# A minibinder against a bacterial methylesterase, mutation by mutation

The starting design was an 83-residue minibinder that laid its four-stranded sheet and adjoining loops against a bacterial protein-glutamate methylesterase/protein-glutamine glutaminase. All structures and binding effects here were inferred by computation rather than observed.

Target sequence: MSIENKITVVLVDDSSVIRGALARIIETDPNIEIVASVSNGEMAVSMAANKKPDVMILDIEMPVMDGLTALPKILEKSPKTKVVMFSALTAKGADTTIKAMALGAVECIVKPASSQDTGPGSEFHRYITGLINTLGGAHLLHTQPTRDDSKASPKQRDLPSPRTRSSGTFVHPEILAIGSSTGGPQALFKVLKNVGTVNIPIVITQHMPATFTKILAEHISQHANMPAQEGEDGMLVENGHIYVAPGGKHMGFKKENGALVVKLNDDAPENFCKPAVDVMMRSLVEIYQNKILCVILTGMGQDGLIGARQLHQLGGRILAQDKETSVVWGMPGAVATAEICDQILPIDDIGPAIKKIIG

Starting design: MSEEELRRLQERLKSEFSDLIDEDRFVVNVYDGKLYLLLMVDPSDERDREIAERLISILRRYEDHAKFEWFKGDLIVEIRADR

Folding the sequences together gives this model.
Amino acid sequence: MSIENKITVVLVDDSSVIRGALARIIETDPNIEIVASVSNGEMAVSMAANKKPDVMILDIEMPVMDGLTALPKILEKSPKTKVVMFSALTAKGADTTIKAMALGAVECIVKPASSQDTGPGSEFHRYITGLINTLGGAHLLHTQPTRDDSKASPKQRDLPSPRTRSSGTFVHPEILAIGSSTGGPQALFKVLKNVGTVNIPIVITQHMPATFTKILAEHISQHANMPAQEGEDGMLVENGHIYVAPGGKHMGFKKENGALVVKLNDDAPENFCKPAVDVMMRSLVEIYQNKILCVILTGMGQDGLIGARQLHQLGGRILAQDKETSVVWGMPGAVATAEICDQILPIDDIGPAIKKIIG
Amino acid sequence: MSEEELRRLQERLKSEFSDLIDEDRFVVNVYDGKLYLLLMVDPSDERDREIAERLISILRRYEDHAKFEWFKGDLIVEIRADR
């Protein structure tokens, strides 16, 4: 009897050279097995049905059926498969990738500029194998032998945190801050659609590279009932508007002549992220003290934990996405494990909870 | 070799194989002057081996226009028209 559980991966790209290069990189990790390698979206749908892989790396532009068309069909055949888009660093590639994320893709990999950037030991190699292990590990944990499910009781998601509330009913947030990473764009679309309109600013740090965050803001504007834009240095932060941190920079804030404005900086990555949620939160805490509602959605790592702890010490309010609905229960899991959350909720309940808090 | 010939090959392959193997394991398309084919084979299954051998026999006459790729029992074929 085999006791080895490898993370299964399907590669989908019309270039056999690219599929070969990816396979060589990915198979260096003994926990990962490439179970299929195919050249178009229709073949990918067949592989989803037959292999039910843990992870599928899906190119966008392919003959016969492109990745955007294939994606909903793949998820219909294999709903538990985590689909990662393989995208060019262009405005068109970013737009298509964000659309795919709205349809259920969980992350993207930006195609490297040169095949030499994909060699063993490269930054790309470490990134792609780390991502696959995280996505496959979350899946494997979900399918492991029985644990007592009462620890993840649904009742907790319907109740405010029983932790200490230093007059929490009298603290009305003046700003909403949202942090997310892997699986974040779809989570953001769901939350912001359900929030409707609120008369405070919403500021977002989603871990994404430059170019992608501007396109993300445009898609958020389409899904939300409030205008959204990528933050620019010196930009006025207005009530009823949504601001997305630009990829490649950190987004903070300052008061200037009685108005809140965006202050970007090029400081080093924090928590291996740029933009980082902790940079945004630290800036906000300095200005708003406890009048912040902080929401941590699905994502890898624990960016946002330090800022959330600081906010909690001041009596501010924190919501986290629950494990069941998170693609990766890393960032929300970190704040939940620290026992600083007012509520830990399934994704569909977060928007209504925000609206109840803000009014 | 013409795109019309590729479409006739596609029709033949569908006629001969669609009742023999699950549709999720056999894919044939003609697109932009190329035929794209996937056949998934369990090498331990005698019927699957027979299906694969029959398919390969048909495709041999096109081998000068074809690229064959094997991956862990899966066969991917592209056959291109001359124009």
């Amino acid at each position: 009897m085999s006791i080895e559980n490898k993370i299964t991966v399907v590669l989908v790209d019309d270039s056999s050279v690219i599929r070969g290069a990816l396979a060589r990189i990915i198979e260096t990790d003994p926990n990962i097995e490439i179970v299929a390698s195919v050249s178009n979206g229709e073949m990918a749908v067949s592989m989803a049905a037959n292999k039910k892989p843990d992870v599928m790396i899906l190119d966008i532009e392919m003959p016969v059926m492109d990745g955007l068309t294939a994606l909903p069909k793949i998820l219909e055949k294999s709903p538990k498969t985590k689909v990662v888009m393989f995208s060019a660093l262009t405005a068109k590639g970013a737009d298509t990738t964000i659309k795919a994320m709205a349809l259920g893709a969980v992350e993207c990999i930006v195609k490297p500029a040169s095949s030499q950037d994909t060699g063993p030991g490269s930054e790309f190699h470490r990134y792609i194998t780390g991502l696959i292990n995280t996505l496959g590990g979350a899946h494997l944990l979900h399918t492991q032998p029985t644990r007592d499910d009462s620890k993840a009781s649904p009742k907790q998601r319907d109740l405010p945190s029983p932790r200490t509330r230093s007059s929490g009913t009298f603290v009305h947030p003046e700003i909403l801050a949202i942090g997310s990473s892997t699986g974040g764009p779809q989570a953001l679309f769901k939350v912001l659609k359900n929030v409707g309109t609120v008369n405070i600013p919403i500021v977002i740090t989603q871990h994404m590279p430059a170019t992608f965050t501007k396109i993300l803001a445009e898609h958020i504007s389409q899904h939300a009932n409030m205008p959204a834009q990528e933050g620019e240095d010196g930009m006025l932060v207005e009530n009823g508007h949504i601001y997305v941190a630009p990829g490649g920079k950190h987004m903070g804030f300052k008061k200037e002549n009685g108005a809140l404005v965006v202050k970007l900086n090029d400081d080093a990555p924090e928590n291996f992220c740029k933009p980082a949620v902790d940079v945004m939160m630290r800036s906000l805490v300095e200005i708003y003290q406890n009048k912040i509602l902080c929401v941590i959605l699905t994502g890898m790592g624990q960016d946002g934990l330090i800022g959330a702890r600081q906010l909690h010490q001041l009596g501010g309010r924190i919501l986290a996405q629950d494990k069941e609905t998170s693609v990766v229960w890393g960032m929300p899991g970190a704040v939940a494990t620290a026992e600083i959350c007012d509520q830990i909720l399934p994704i569909d309940d977060i928007g209504p909870a925000i609206k109840k808090i803000i009014g | 070799m013409s795109e019309e010939e590729l479409r006739r090959l596609q029709e033949r392959l569908k006629s001969e194989f669609s009742d023999l193997i699950d549709e999720d394991r056999f894919v044939v398309n003609v697109y932009d002057g190329k035929l794209y084919l996937l056949l998934m084979v369990d090498p331990s299954d005698e019927r699957d081996r027979e299906i694969a051998e029959r398919l390969i026999s048909i495709l041999r006459r096109y081998e000068d226009h074809a690229k064959f790729e094997w991956f862990k029992g899966d066969l991917i074929v592209e056959i291109r028209a001359d124009r």

In the middle of the interface, the binder's Leu38, Met40 and Ile76 covered a largely hydrophobic patch around target Val38, Met43 and Met47. On one side, binder Tyr31 and Tyr36 rested on the target's Pro63–Val64 loop. On the other, binder Phe71 lay along the target's Ile34–Ser37 stretch, while binder Glu69 and Lys72 formed salt bridges with target Arg19 and Glu27, respectively. Each trial was compared with the working design, the best one up to that point.

## Trial 1: N29H

N29H gave a better predicted binder. On the binder's first strand, Asn29 had hydrogen-bonded to target Glu42 and touched target Val64. Histidine kept those interactions and also packed against Glu42, so its ring probably added contact surface without sacrificing the polar partnership. This became the working design.

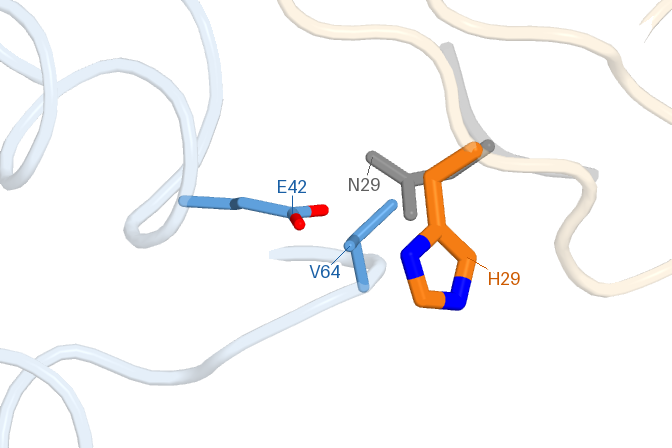
N29H beside target Glu42 and Val64, with the old side chain in gray, the new one in orange and target residues in blue. Only one of the repeated predictions is pictured each time, with dashes for its possible hydrogen bonds; some don't hold up in repeat predictions, and the text doesn't count them.

## Trial 2: Q10M+V27P+H29S

Engineered into the working design, Q10M+V27P+H29S was predicted to tighten binding. Binder Ser29 gave up histidine's packing against target Glu42 but kept the hydrogen bond and the contact with target Val64. Binder Pro27 leaned on Glu42 as valine had, while position 10, in the first helix, stayed clear of the target.

Nearby, binder Asp24 recovered a backbone hydrogen bond to target Asn50 and left Ala49, and binder Met40 exchanged target Ser46 for Lys51. Proline may have stiffened its loop in a useful shape, though no mutation could be credited individually. All three were carried forward.

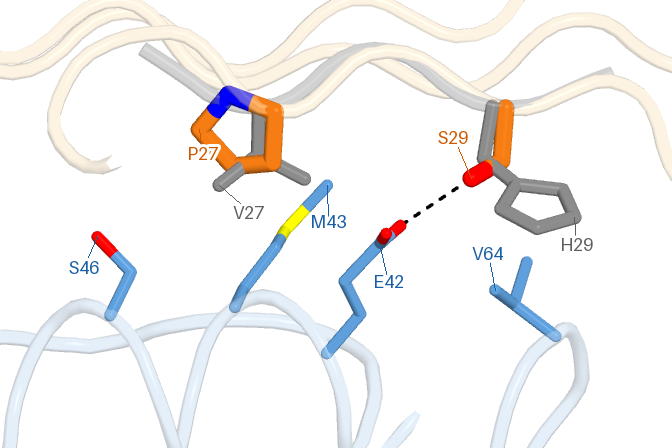
H29S and V27P with target Glu42, Met43, Ser46 and Val64.

## Trial 3: Y36R

With Y36R in the binder, the target was expected to find it a far looser partner. Tyr36, on the binder's second strand, had rested against target Pro63 and Val64, and the variant could not be placed reliably. An aromatic face suits such a nonpolar ridge, and a flexible, charged arginine was probably a poor substitute. Tyrosine stayed.

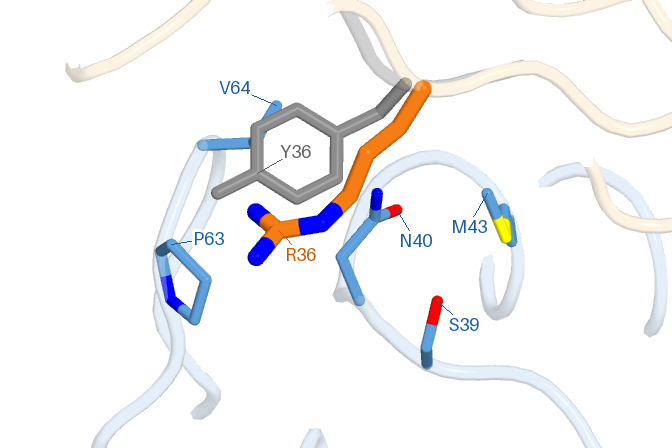
Y36R near target Met43, Pro63 and Val64.

## Trial 4: S29I+M40R+F71W

S29I+M40R+F71W was, by prediction, a much worse binder, with no convincing bound arrangement. Isoleucine removed the hydroxyl available to target Glu42. Arginine brought positive charge where methionine had touched target Met47, Asn50 and Lys51, and tryptophan enlarged a ring already fitted against target Ile34–Ser37. Any of these could have been responsible, and none was kept.

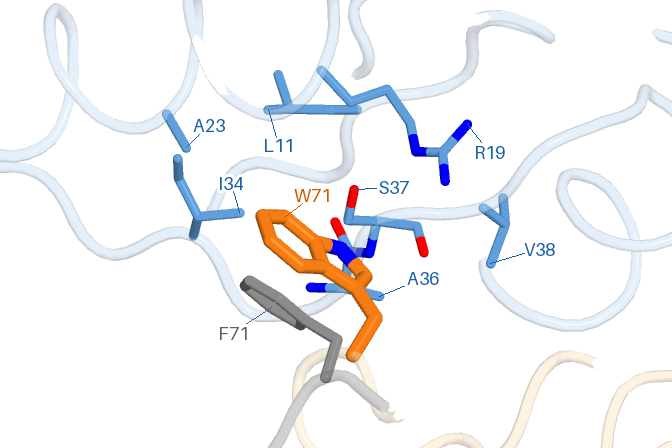
F71W, with the variant laid onto the earlier design's pose, near target Arg19, Ile34, Ala36 and Ser37.

## Trial 5: R25Q+K72I+D74R

Introduced into the working design, R25Q+K72I+D74R greatly loosened predicted binding. Binder Lys72 had paired with target Glu27 and hydrogen-bonded to the backbone of target Ile34, neither of which an isoleucine side chain can do. Binder Arg25 and Asp74 had only grazed the target, although an arginine at 74 might have been repelled by target Lys51. Without a dependable model of the complex, these explanations remained conjecture. The set was dropped.

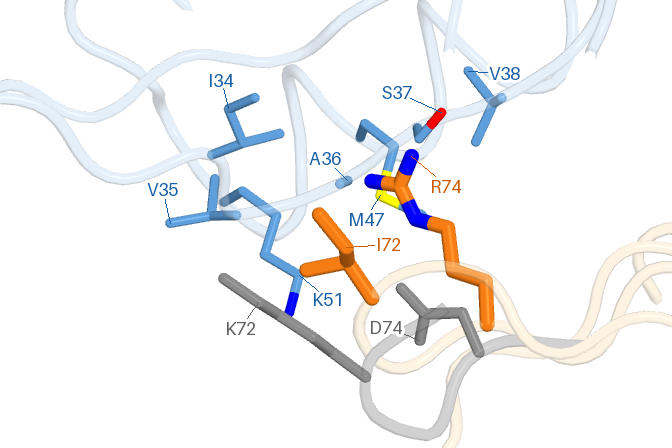
K72I and D74R, superimposed on the earlier design's pose, near target Ile34–Val38, Met47 and Lys51.

## Trial 6: D24E+F71D

Given D24E+F71D, the binder was expected to be a far looser partner. Its Glu24 retained backbone hydrogen bonds to target Ser46 and Asn50 and added a salt bridge to target Lys77. However, binder Asp71 merely brushed target Ala36 and Ser37, where phenylalanine had covered Ile34–Ser37. Binder Lys72 also lost its bond to the target's Ile34 backbone, and binder Leu38 came away from target Val38. Losing the aromatic ring was the likelier cause, and neither mutation was retained.

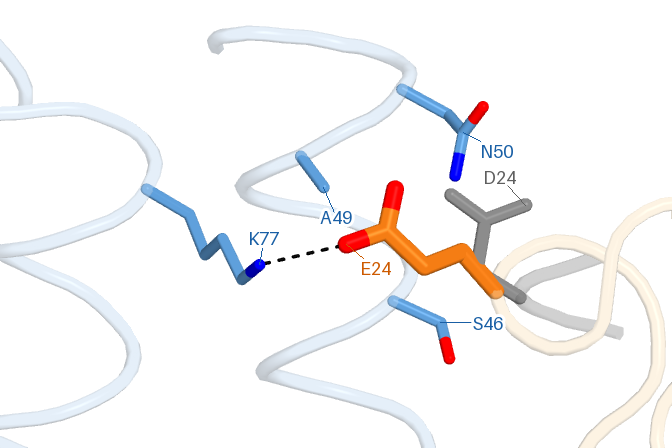
D24E with target Ser46, Ala49, Asn50 and Lys77.

## Trial 7: D24S+R25F+E69D

For D24S+R25F+E69D, the prediction was a much worse binder. Binder Ser24 kept the backbone hydrogen bond to target Ser46 but not to Asn50, against which the new Phe25 now packed. Binder Asp69 still reached target Arg19, while binder Met40 lost touch with target Lys51. These modest changes did not readily explain so large a drop. The working design stood.

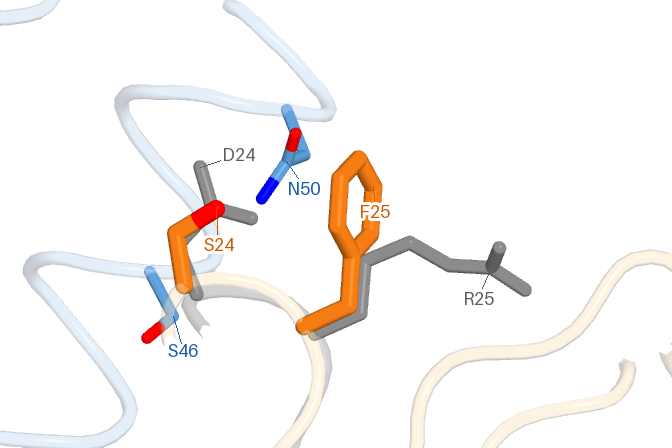
D24S and R25F beside target Ser46 and Asn50.

## Trial 8: I58V

Built into the working design, the I58V mutation was predicted to preserve binding. Neither residue at this position in the binder's second helix made lasting contact with the target, so trimming one carbon presumably left the interface undisturbed. It was not adopted.

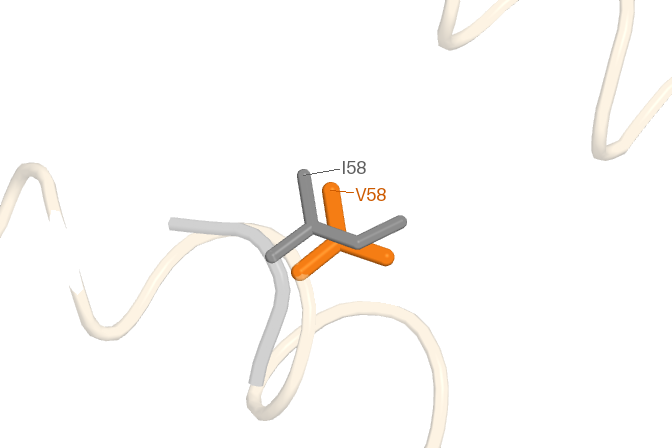
I58V, with no target residue close enough to be drawn.

## Trial 9: M40V+I76Q

With M40V+I76Q engineered in, the target was expected to find the binder a tighter partner. On the binder's fourth strand, Gln76 preserved isoleucine's packing against target Val38 and Met43. It also formed hydrogen bonds to the backbone of target Ser37 and Ser39 and to the Ser39 side chain. Glutamine seemed well suited to this border, with methylenes for the hydrophobic patch and an amide for its polar rim.

The binder's smaller Val40 still touched target Met47 and Asn50 but no longer Lys51, which now formed a salt bridge with binder Asp74. Binder Asp24 also regained contact with target Ala49. The new hydrogen bonds were an attractive explanation, but neither mutation was tested alone. Both entered the working design.

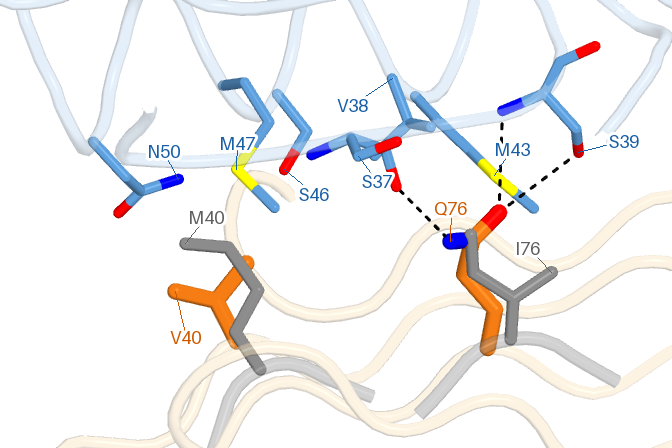
I76Q and M40V with target Ser37, Val38, Ser39, Met43, Met47 and Asn50.

## Trial 10: D32K+G33A

D32K+G33A was computed to be a roughly neutral change. These binder loop positions had no persistent target contact before or after, which probably explained why a charge reversal and the loss of a glycine mattered so little. The pair was set aside.

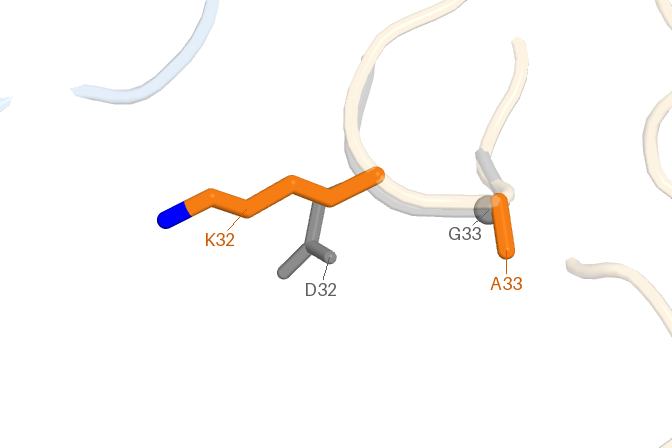
D32K and G33A, with no target residue near enough to show.

## Trial 11: Y31H

Placed in the working design, the Y31H mutation left predicted binding about the same. Histidine lay against target Pro63 and Val64 as tyrosine had, although binder Asp24 slipped off target Ala49. A smaller aromatic ring apparently sufficed at this first-strand position, but with no clear gain, tyrosine was retained.

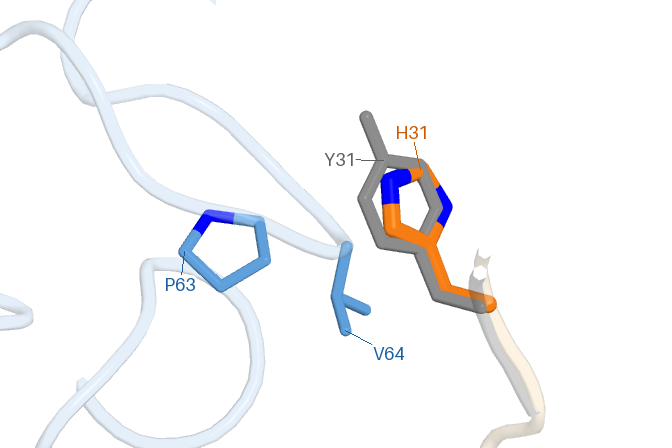
Y31H against target Pro63 and Val64.

## Trial 12: I21V+F68Y

Carrying I21V+F68Y, the binder was expected to be an essentially unchanged partner. Neither its loop position 21 nor its third-strand position 68 engaged the target, before or after. Binder Pro27 picked up a contact with target Met43, without evident benefit, and the mutations were left out.

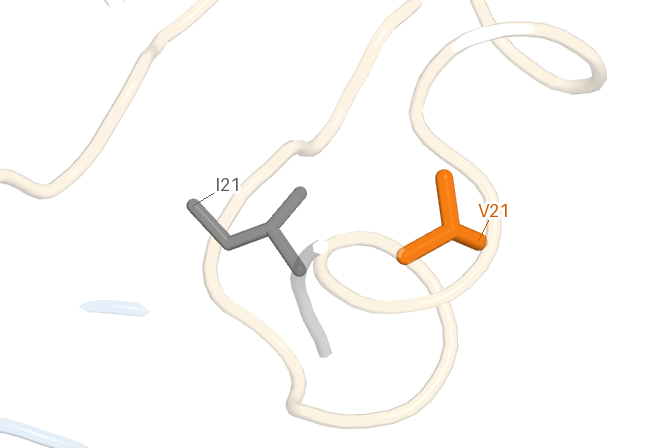
I21V, with the old binder laid onto the new pose and no target residue close enough to be drawn.

## Trial 13: D24E+W70D

D24E+W70D came out as a neutral change in predicted binding. By now, binder Asp24 already formed a salt bridge with target Lys77, alongside its backbone bonds to target Ser46 and Asn50. Glutamate reproduced these and lost the packing against target Ala49. Binder position 70, unlike its neighbor Phe71, had no stable target contact with either side chain. Neither mutation was kept.

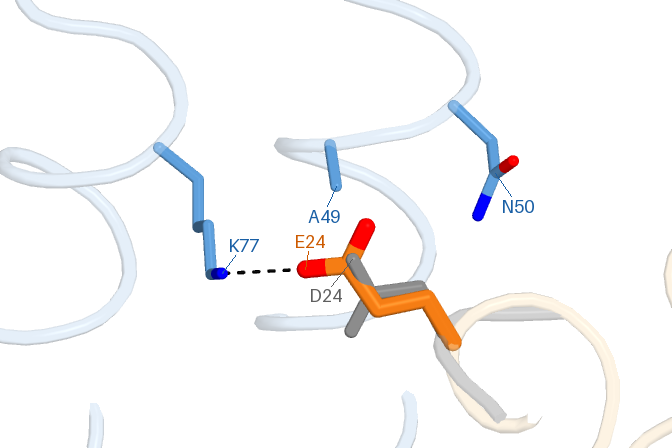
D24E near target Ala49, Asn50 and Lys77.

## Trial 14: D24E+I58V

Added to the working design, D24E+I58V preserved modelled binding. Binder Glu24 again held target Ser46, Asn50 and Lys77 while releasing Ala49, and binder Val58 remained off the interface. Extra length seemed to offer little where aspartate already reached the lysine, and the working design stayed as it was.

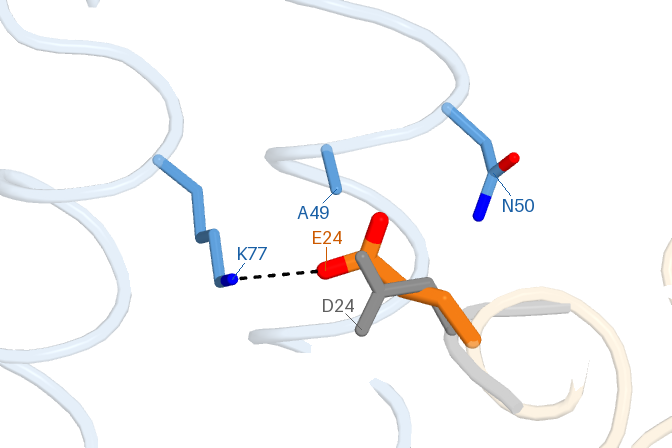
D24E alongside target Ala49, Asn50 and Lys77.

## Trial 15: D24E+Y31H+S44E

With D24E+Y31H+S44E in place, the target was expected to find the binder much the same partner. Binder Glu24 kept the polar contacts and packed against target Ala49 and Lys77, while binder His31 covered target Pro63 and Val64. The binder's loop position 44 stayed out of contact. The interface chemistry was largely conserved, and the set was not adopted.

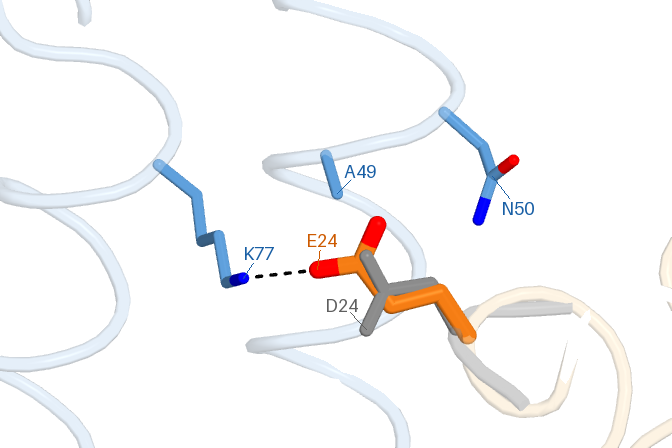
D24E with target Ala49, Asn50 and Lys77.

## The final design

The best design emerged from trial 9 and differed from the start by Q10M+V27P+N29S+M40V+I76Q. It was predicted to bind far better than the starting design, through a confidently modelled interface.

Final design: MSEEELRRLMERLKSEFSDLIDEDRFPVSVYDGKLYLLLVVDPSDERDREIAERLISILRRYEDHAKFEWFKGDLQVEIRADR

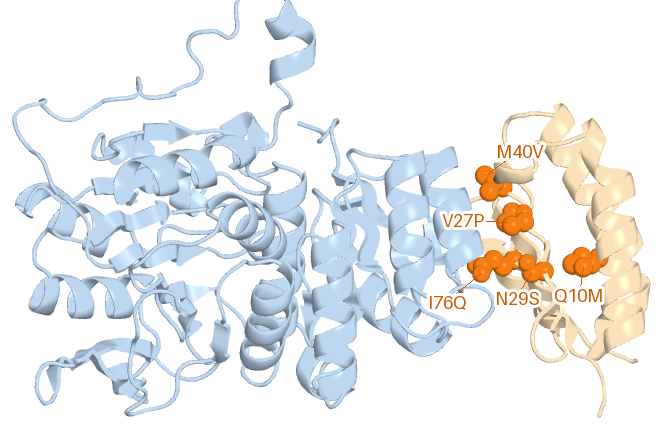
The whole final complex, with the target in pale blue, the binder in pale orange and side chains that differ from the start as orange spheres.

## What this target wants from a binder

The predictions favored a sheet with a hydrophobic center and aromatic flanks. Binder Leu38 and Val40 covered the patch around target Met43 and Met47, Phe71 lay along target Ile34–Ser37, and rings at binder positions 31 and 36 met target Pro63 and Val64. Position 31 accepted either tyrosine or histidine.

Around that packing, they favored well-placed polar groups: a hydrogen-bond donor at binder position 29 for target Glu42, with proline nearby at 27, and a glutamine at 76 for target Ser37 and Ser39. In the final model, binder Asp24, Glu69, Lys72 and Asp74 paired with target Lys77, Arg19, Glu33 and Lys51, respectively, and either acidic residue served at 24.

The clearest thing to avoid was arginine in place of binder Tyr36. The predictions also disfavored combinations that replaced binder Phe71 or Lys72, removed the donor at 29, or changed positions 24, 25 and 69 together, although the blame within each could not be divided. Mutations confined to positions off the interface made little predicted difference.